Student: How does a binder grip a helical surface where greasy side chains lie among charged ones? The target is an ArsR/SmtB family transcription factor from Nocardiopsis, and the design is an 88-residue minibinder.

Target: MSENDFFAALSHPHRRLIIRTLGISRGMPASRLADAVGVSRPGLSSHLKVLKSSRIVHGERRGKSIVYRLDSDTLHTHIADMLEFLNIGAIDHLFAGSSAKRAS

Starting binder: SEEFIVLITIENKDGEVVFDLVFVVEDEEEARRLLELLEERAQALNRNRDGPRVVIRRRPFEDDQTRLEIELPNGIRVVFRIFRVPPD

Predicted starting complex, target first:
């Protein structure tokens, strides 16, 4: 798992909210997750595709529904790897809504 | 329940919180392993002789909570707070 995959997962505020929402639950069906995050189902599907490619999230089929969960070991490793990227100073654009507003 | 909450905040050099993440770990042993991983990775940043110095402050696990602070030379501050999930 590359550090670029983790940065891609964290670069969008909705994906950070998905991680937060799943992080305080033990799994959630897609319909409930879309509602909790405030995005459409197609929007959620796009975000989940990115999170699944980074292996932070996986889906399990439960009957006719898919329940999404965080992969704890992968998440912990990515968080630890994040320290190196933060240290090299390349990260300001990752949080563009907050850290990039400094103009005055 | 023996679960713990991990709260991560990242502050930029101006002191603004620019990122937070919340998740649950299953028990105190998992929380301790996470802390050890994080501290080890932060300390590794200081072993690079050409790299900038990182300040690491860790509180011992007391009263089912602890805190790890990592201050990077570029002014970014990462704080990990770990504490027991209240029942229900």
């Amino acid at each position: 798992m590359s550090e670029n995959d983790f940065f891609a997962a964290l670069s969008h505020p909705h994906r950070r909210l998905i991680i937060r929402t799943l992080g305080i639950s033990r799994g959630m069906p897609a319909s409930r997750l879309a509602d909790a995050v405030g995005v459409s189902r197609p929007g959620l599907s796009s975000h989940l595709k990115v999170l699944k490619s980074s292996r932070i999230v996986h889906g399990e089929r439960r009957g006719k529904s898919i329940v999404y969960r965080l992969d704890s070991d992968t998440l912990h490793t990515h968080i630890a790897d994040m320290l190196e990227f933060l240290n090299i100073g390349a990260i300001d654009h990752l949080f563009a809504g907050s850290s990039a507003k400094r103009a005055s | 329940s023996e679960e713990f909450i991990v709260l991560i905040t990242i502050e930029n050099k101006d002191g603004e919180v620019v990122f937070d993440l919340v998740f649950v770990v299953e028990d105190e042993e998992e929380a301790r392993r996470l802390l050890e991983l994080l501290e080890e990775r932060a300390q590794a940043l200081n072993r690079n002789r050409d790299g900038p110095r990182v300040v690491i402050r860790r509180r011992p696990f007391e009263d089912d909570q602890t805190r790890l602070e990592i201050e990077l030379p570029n002014g970014i501050r990462v704080v990990f707070r770990i504490f027991r999930v209240p029942p229900d």

Tutor: It has to cover hydrophobic residues, such as the target's I79, L83 and L86, while accommodating charges such as R16 and D81. All structures and binding outcomes here are computed rather than measured. Each mutant is compared with the parent, the best design so far.

Student: True or false: I10F with R41F weakens predicted binding.

Tutor: True, by a lot. In the parent, strand 1's I10 touches the target's M82, L86 and F95, while helix 1's R41 rests on A80 and forms a salt bridge with D81. The mutant has no reliable pose. Crowding and the lost charge pair are both plausible causes.

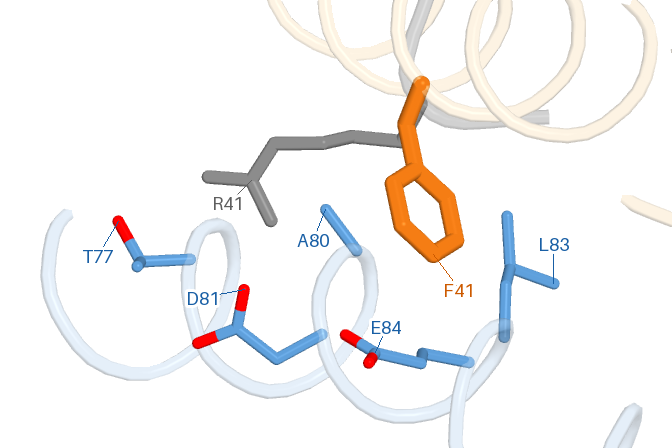
R41F, overlaid on the parent's pose near the target's A80 and D81, with the old side chain gray, the new one orange and target residues blue. Throughout, dashed lines are the polar contacts of just the one model drawn; some don't hold up in repeat predictions, and the text doesn't count them.

Student: Identify the impact of L21A with V24L.

Tutor: Predicted binding falls sharply. Both lie on strand 2, where L21 covers the target's I19 and I79, and V24 grazes G23 and I24. No convincing complex emerges. Alanine may leave a hollow, or leucine may fit poorly, but the pair cannot tell us which.

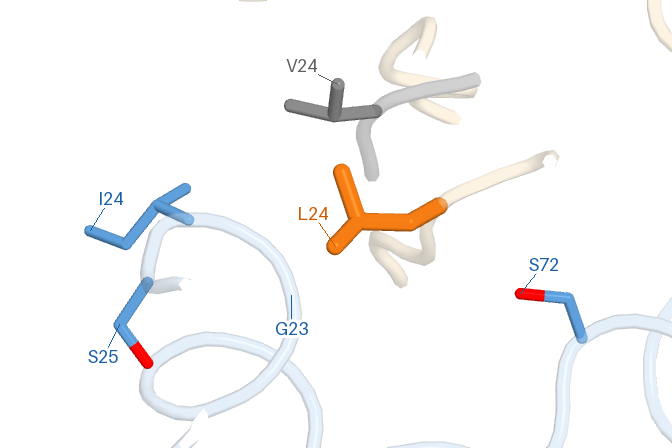
V24L beside the target's G23 and I24.

Student: What consequence does V54P have?

Tutor: Modelled binding becomes stronger. This loop valine only brushes the target's N87, and proline makes no lasting contact. Elsewhere, the binder's N74 gains a hydrogen bond to the N87 backbone. Proline restricts its own backbone, so it may help indirectly by settling the loop. V54P is carried forward.

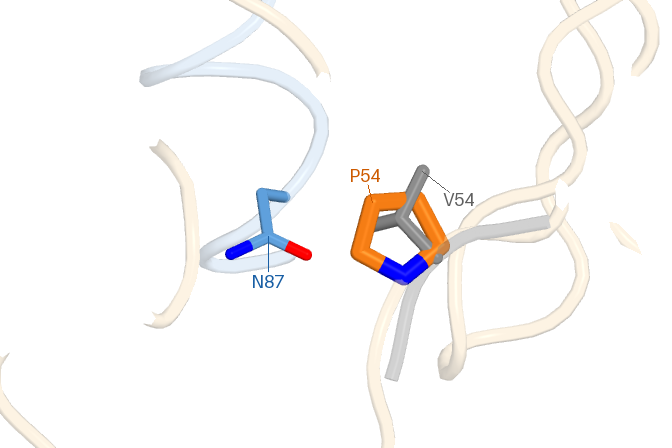
V54P near the target's N87.

Student: What do L34F and E40R together do to affinity?

Tutor: They leave predicted affinity about where it was. In helix 1, L34 touches the target's H76, and phenylalanine reaches I79 too, but the binder's L38 loses I79. One contact seems to replace another. Position 40, on the same helix, engages the target steadily with neither charge. The parent stays.

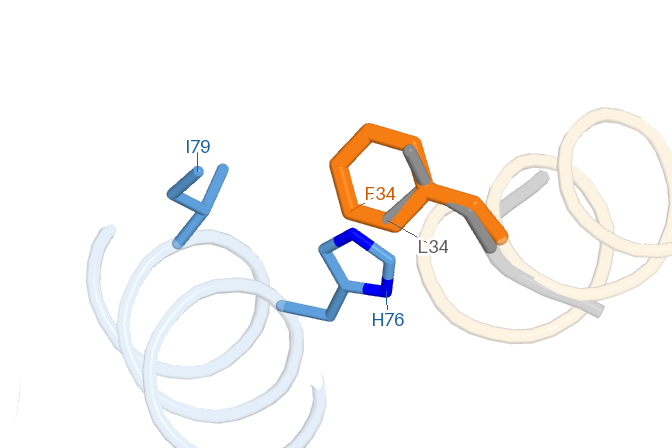
L34F with the target's H76 and I79.

Student: True or false: D20P makes this a weaker binder.

Tutor: True, it is predicted to be far weaker. D20, on strand 2, hydrogen-bonds through its backbone to the target's R16, and the mutant cannot be placed with confidence. Proline lacks an amide hydrogen and fits poorly within strands, so it probably disrupts that backbone arrangement.

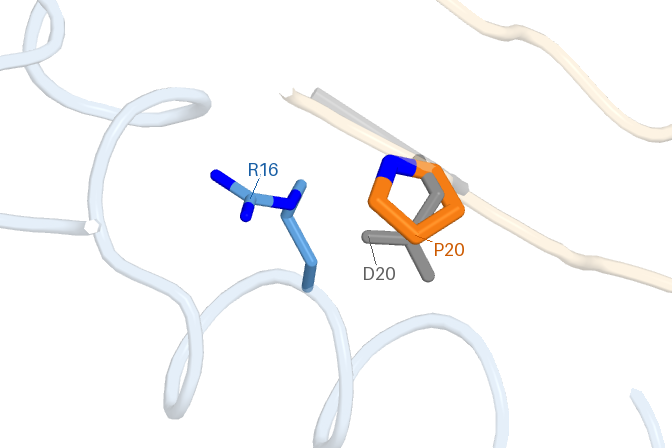
D20P, overlaid on the parent's pose beside the target's R16.

Student: And the impact of V24T?

Tutor: Computed binding strength is essentially unaffected. Threonine has nearly valine's shape, keeps strand 2 against the target's G23 and I24, and adds a hydrogen bond to the G23 backbone. That bond may only repay the cost of taking a hydroxyl out of water. Valine is retained.

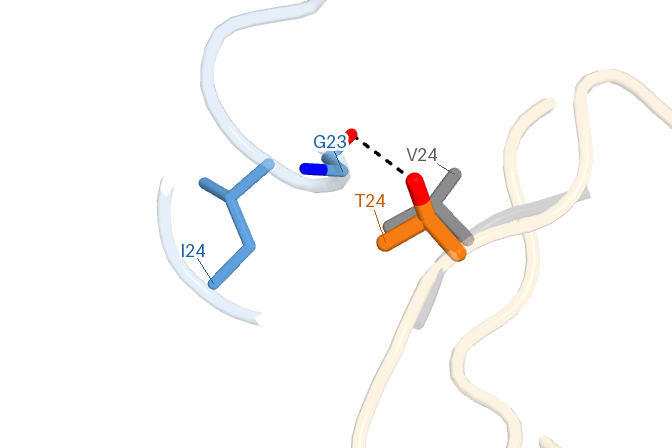
V24T against the target's G23 and I24.

Student: What follows from L21D with E30A?

Tutor: Little change in predicted binding. In this parent, L21 touches the target's R16 and I19. Aspartate gives up I19 but forms salt bridges with R16 and R20, while alanine in helix 1 drops E30's contact with H76. Nearby packing shifts, with the binder's F23 leaving H76 for R16 and I19. Charge pairing may offset the lost hydrophobic contact, but neither substitution is kept.

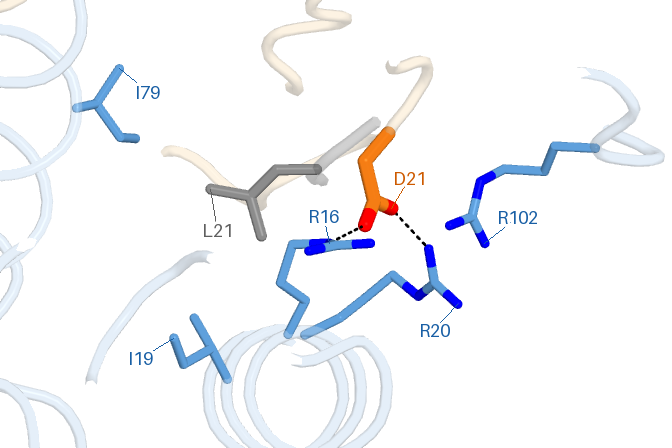
L21D among the target's R16, I19 and R20.

Student: What does L21A do to affinity when paired with L38F?

Tutor: The model has it dropping steeply. Alanine loses the target's R16 and scarcely reaches I19. Phenylalanine at 38, in helix 1, still meets I79 and A80, but the binder's F23 loses L75 and I79. Both mutants containing L21A fare badly, which suggests alanine replaces neither leucine's bulk nor aspartate's charge, though each has a second substitution that could be responsible.

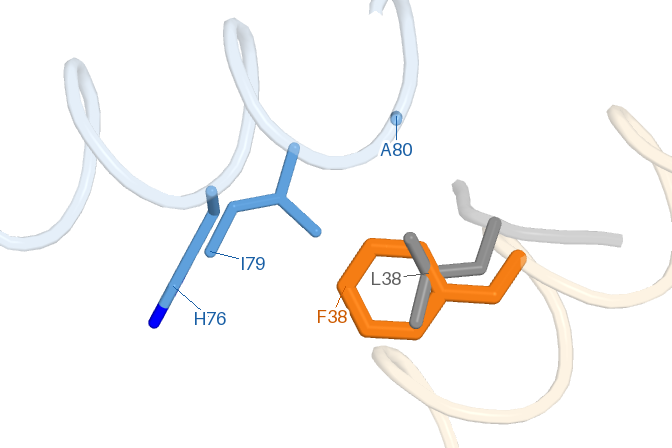
L38F facing the target's H76, I79 and A80.

Student: True or false: L37Y weakens the interaction.

Tutor: True, predicted binding declines. Either side chain in helix 1 lies against the target's A80. With tyrosine, however, the binder's V24, E30 and L38 lose G23, H76 and I79 respectively, and a new salt bridge from D20 to the target's R20 evidently does not compensate. The larger ring may nudge the binder out of position.

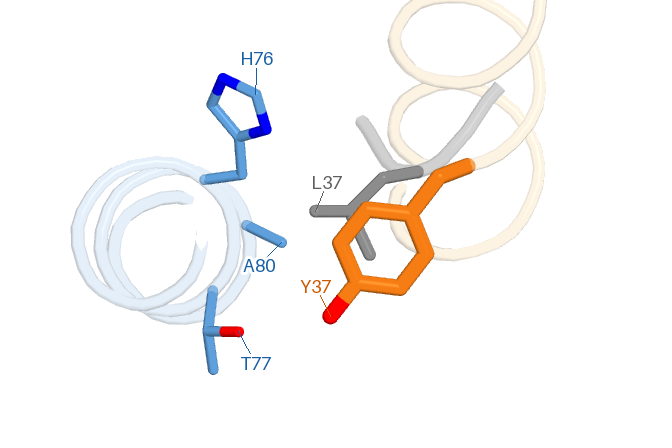
L37Y near the target's H76, T77 and A80.

Student: Identify the impact of E30S.

Tutor: Binding is expected to be much the same. Serine is too short to hold helix 1's contact between E30 and the target's H76. Together with the earlier mutant containing E30A, this suggests that the contact contributes little. The parent is unchanged.

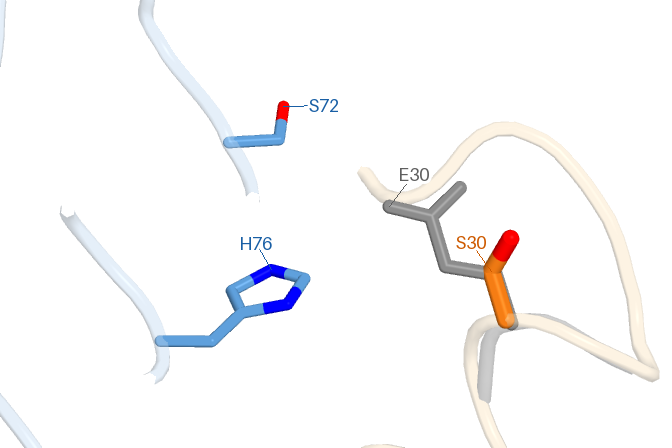
E30S near the target's S72 and H76.

Student: What is the consequence of I70F?

Tutor: Predicted binding becomes much weaker. This strand 4 position touches the target's L83 before and after, so the contacts do not explain the drop. A rigid ring might fit badly in space shaped around isoleucine.

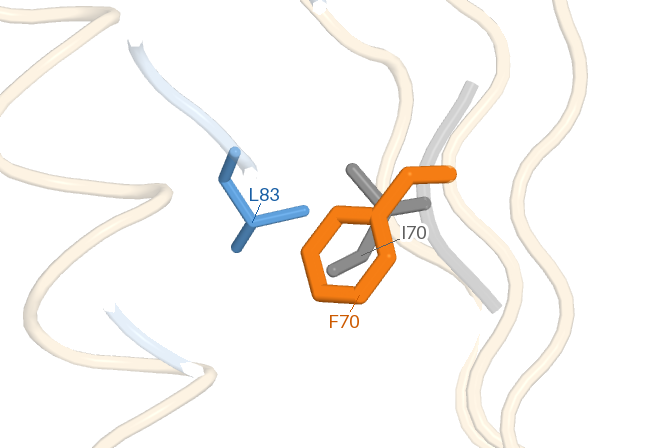
I70F beside the target's L83.

Student: And what does F80W do to affinity?

Tutor: It greatly reduces the predicted affinity. On strand 5, both phenylalanine and tryptophan touch the target's I79. Again the contacts offer no explanation, although the larger indole could strain the packing between sheet and target helix.

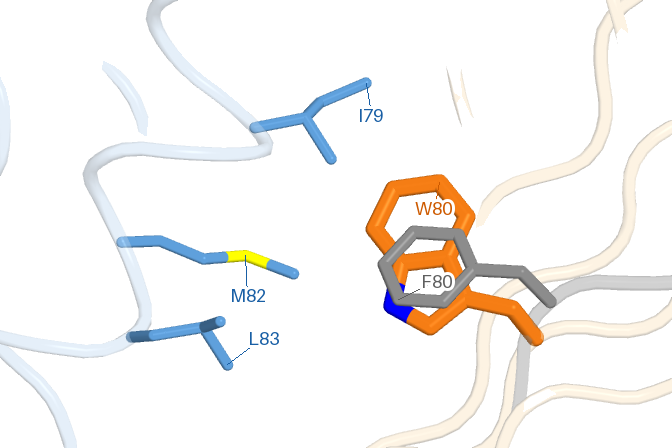
F80W near the target's I79, M82 and L83.

Student: True or false: L38I with L72T gives a weaker binder.

Tutor: False, the prediction is a stronger one. Position 38 in helix 1 keeps the target's A80 but releases I79, and position 72 on strand 4 keeps N87 but releases L86. The binder's L45 also loses N87. In return, its P73 settles against N87, its N74 adds a backbone hydrogen bond to N87, and its L21 reaches L10. Smaller, more polar threonine may let the adjoining loop sit closer, though neither substitution can be credited alone. Both join V54P in the parent.

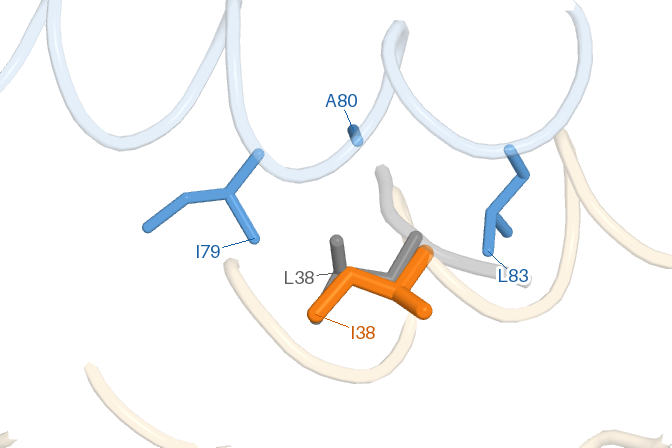
L38I near the target's I79, A80 and L83.

Student: What impact does R49Y have?

Tutor: Computed binding strength decreases. The loop arginine makes only glancing contact with the target's N87, and tyrosine has no steady partner. The binder's V24 also loses the target's G23. Such small changes explain little, so the effect may be indirect.

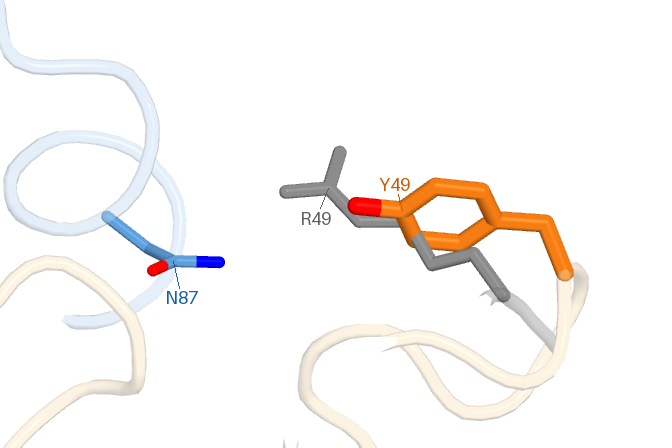
R49Y near the target's N87.

Student: What results from V22A with R41Y?

Tutor: Far weaker predicted binding. V22 on strand 2 normally leans on the target's R20, and R41 contacts A80 and pairs with D81. This mutant has no dependable pose. Both attempts to put an aromatic residue at 41 end this way, pointing to the salt bridge, but neither changes R41 alone.

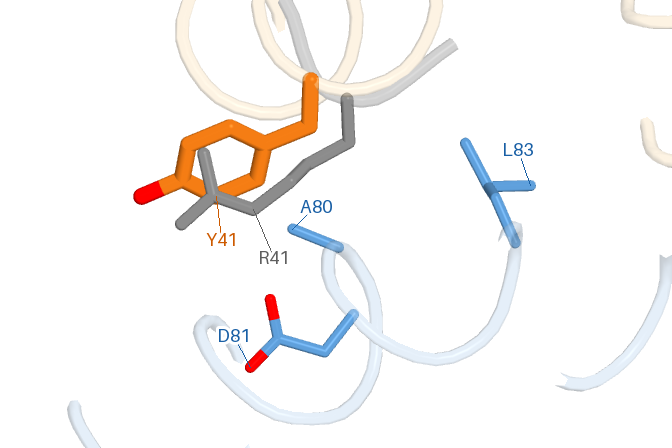
R41Y, overlaid on the parent's pose near the target's A80, D81 and L83.

Student: What does I76V do to affinity?

Tutor: It lowers it greatly in the model. I76 on strand 5 touches the target's L86 and I91, whereas valine keeps only I91. The binder's I10 loses M82, its I38 loses A80, and its N46 loses a hydrogen bond to N87. New contacts appear, including binder V78 with L86 and binder E26 with R26, without restoring the outcome. Removing a single carbon seems to rearrange a closely fitted surface.

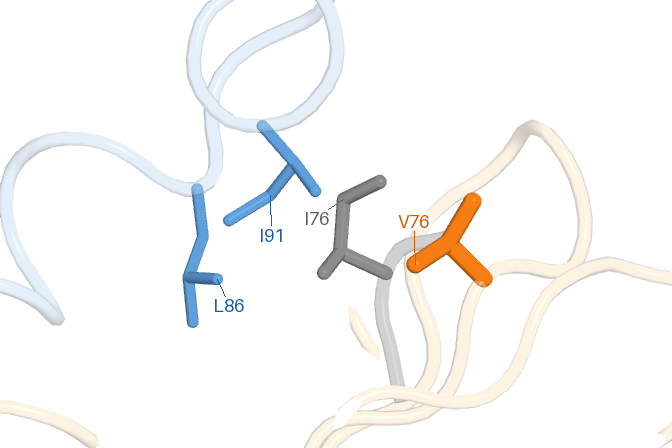
I76V beside the target's L86 and I91.

Student: Which design comes out best overall?

Tutor: The one carrying L38I, V54P and L72T. Its modelled interface is confident, and its predicted binding is far better than the starting design's.

Final binder: SEEFIVLITIENKDGEVVFDLVFVVEDEEEARRLLELIEERAQALNRNRDGPRPVIRRRPFEDDQTRLEIETPNGIRVVFRIFRVPPD

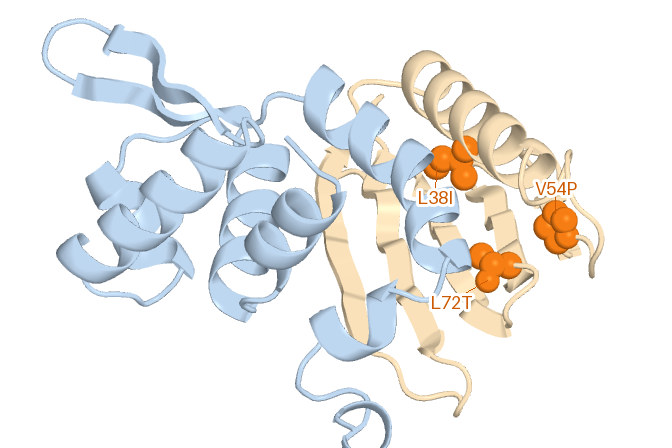
The final complex, with the target pale blue, the binder pale orange and the side chains that differ from the start as orange spheres.

Student: So what does this target want from a binder?

Tutor: The predictions favor closely sized hydrophobic side chains over its helices. The binder's I8, F23 and F80 cover the target's I79, its I70 and V78 meet L83, its I10 and I76 meet L86, and its L37 and I38 rest on A80. Enlarging 37, 70 or 80, or shortening 76, is disfavored, although 34 appears to have room for a ring.

Around that patch, they favor keeping the binder's R41 opposite D81 and an intact strand at D20 beside R16. Binder position 21 appears to accept leucine or an aspartate paired with the target's arginines, while 24 takes valine or threonine and 30 can be small. Near the target's N87, the favored arrangement has the binder's T72, P73 and hydrogen-bonding N74, with proline at 54 and arginine kept at 49. Avoid proline at 20 and tyrosine at 49, and treat alanine at 21 and aromatics at 41 as suspect.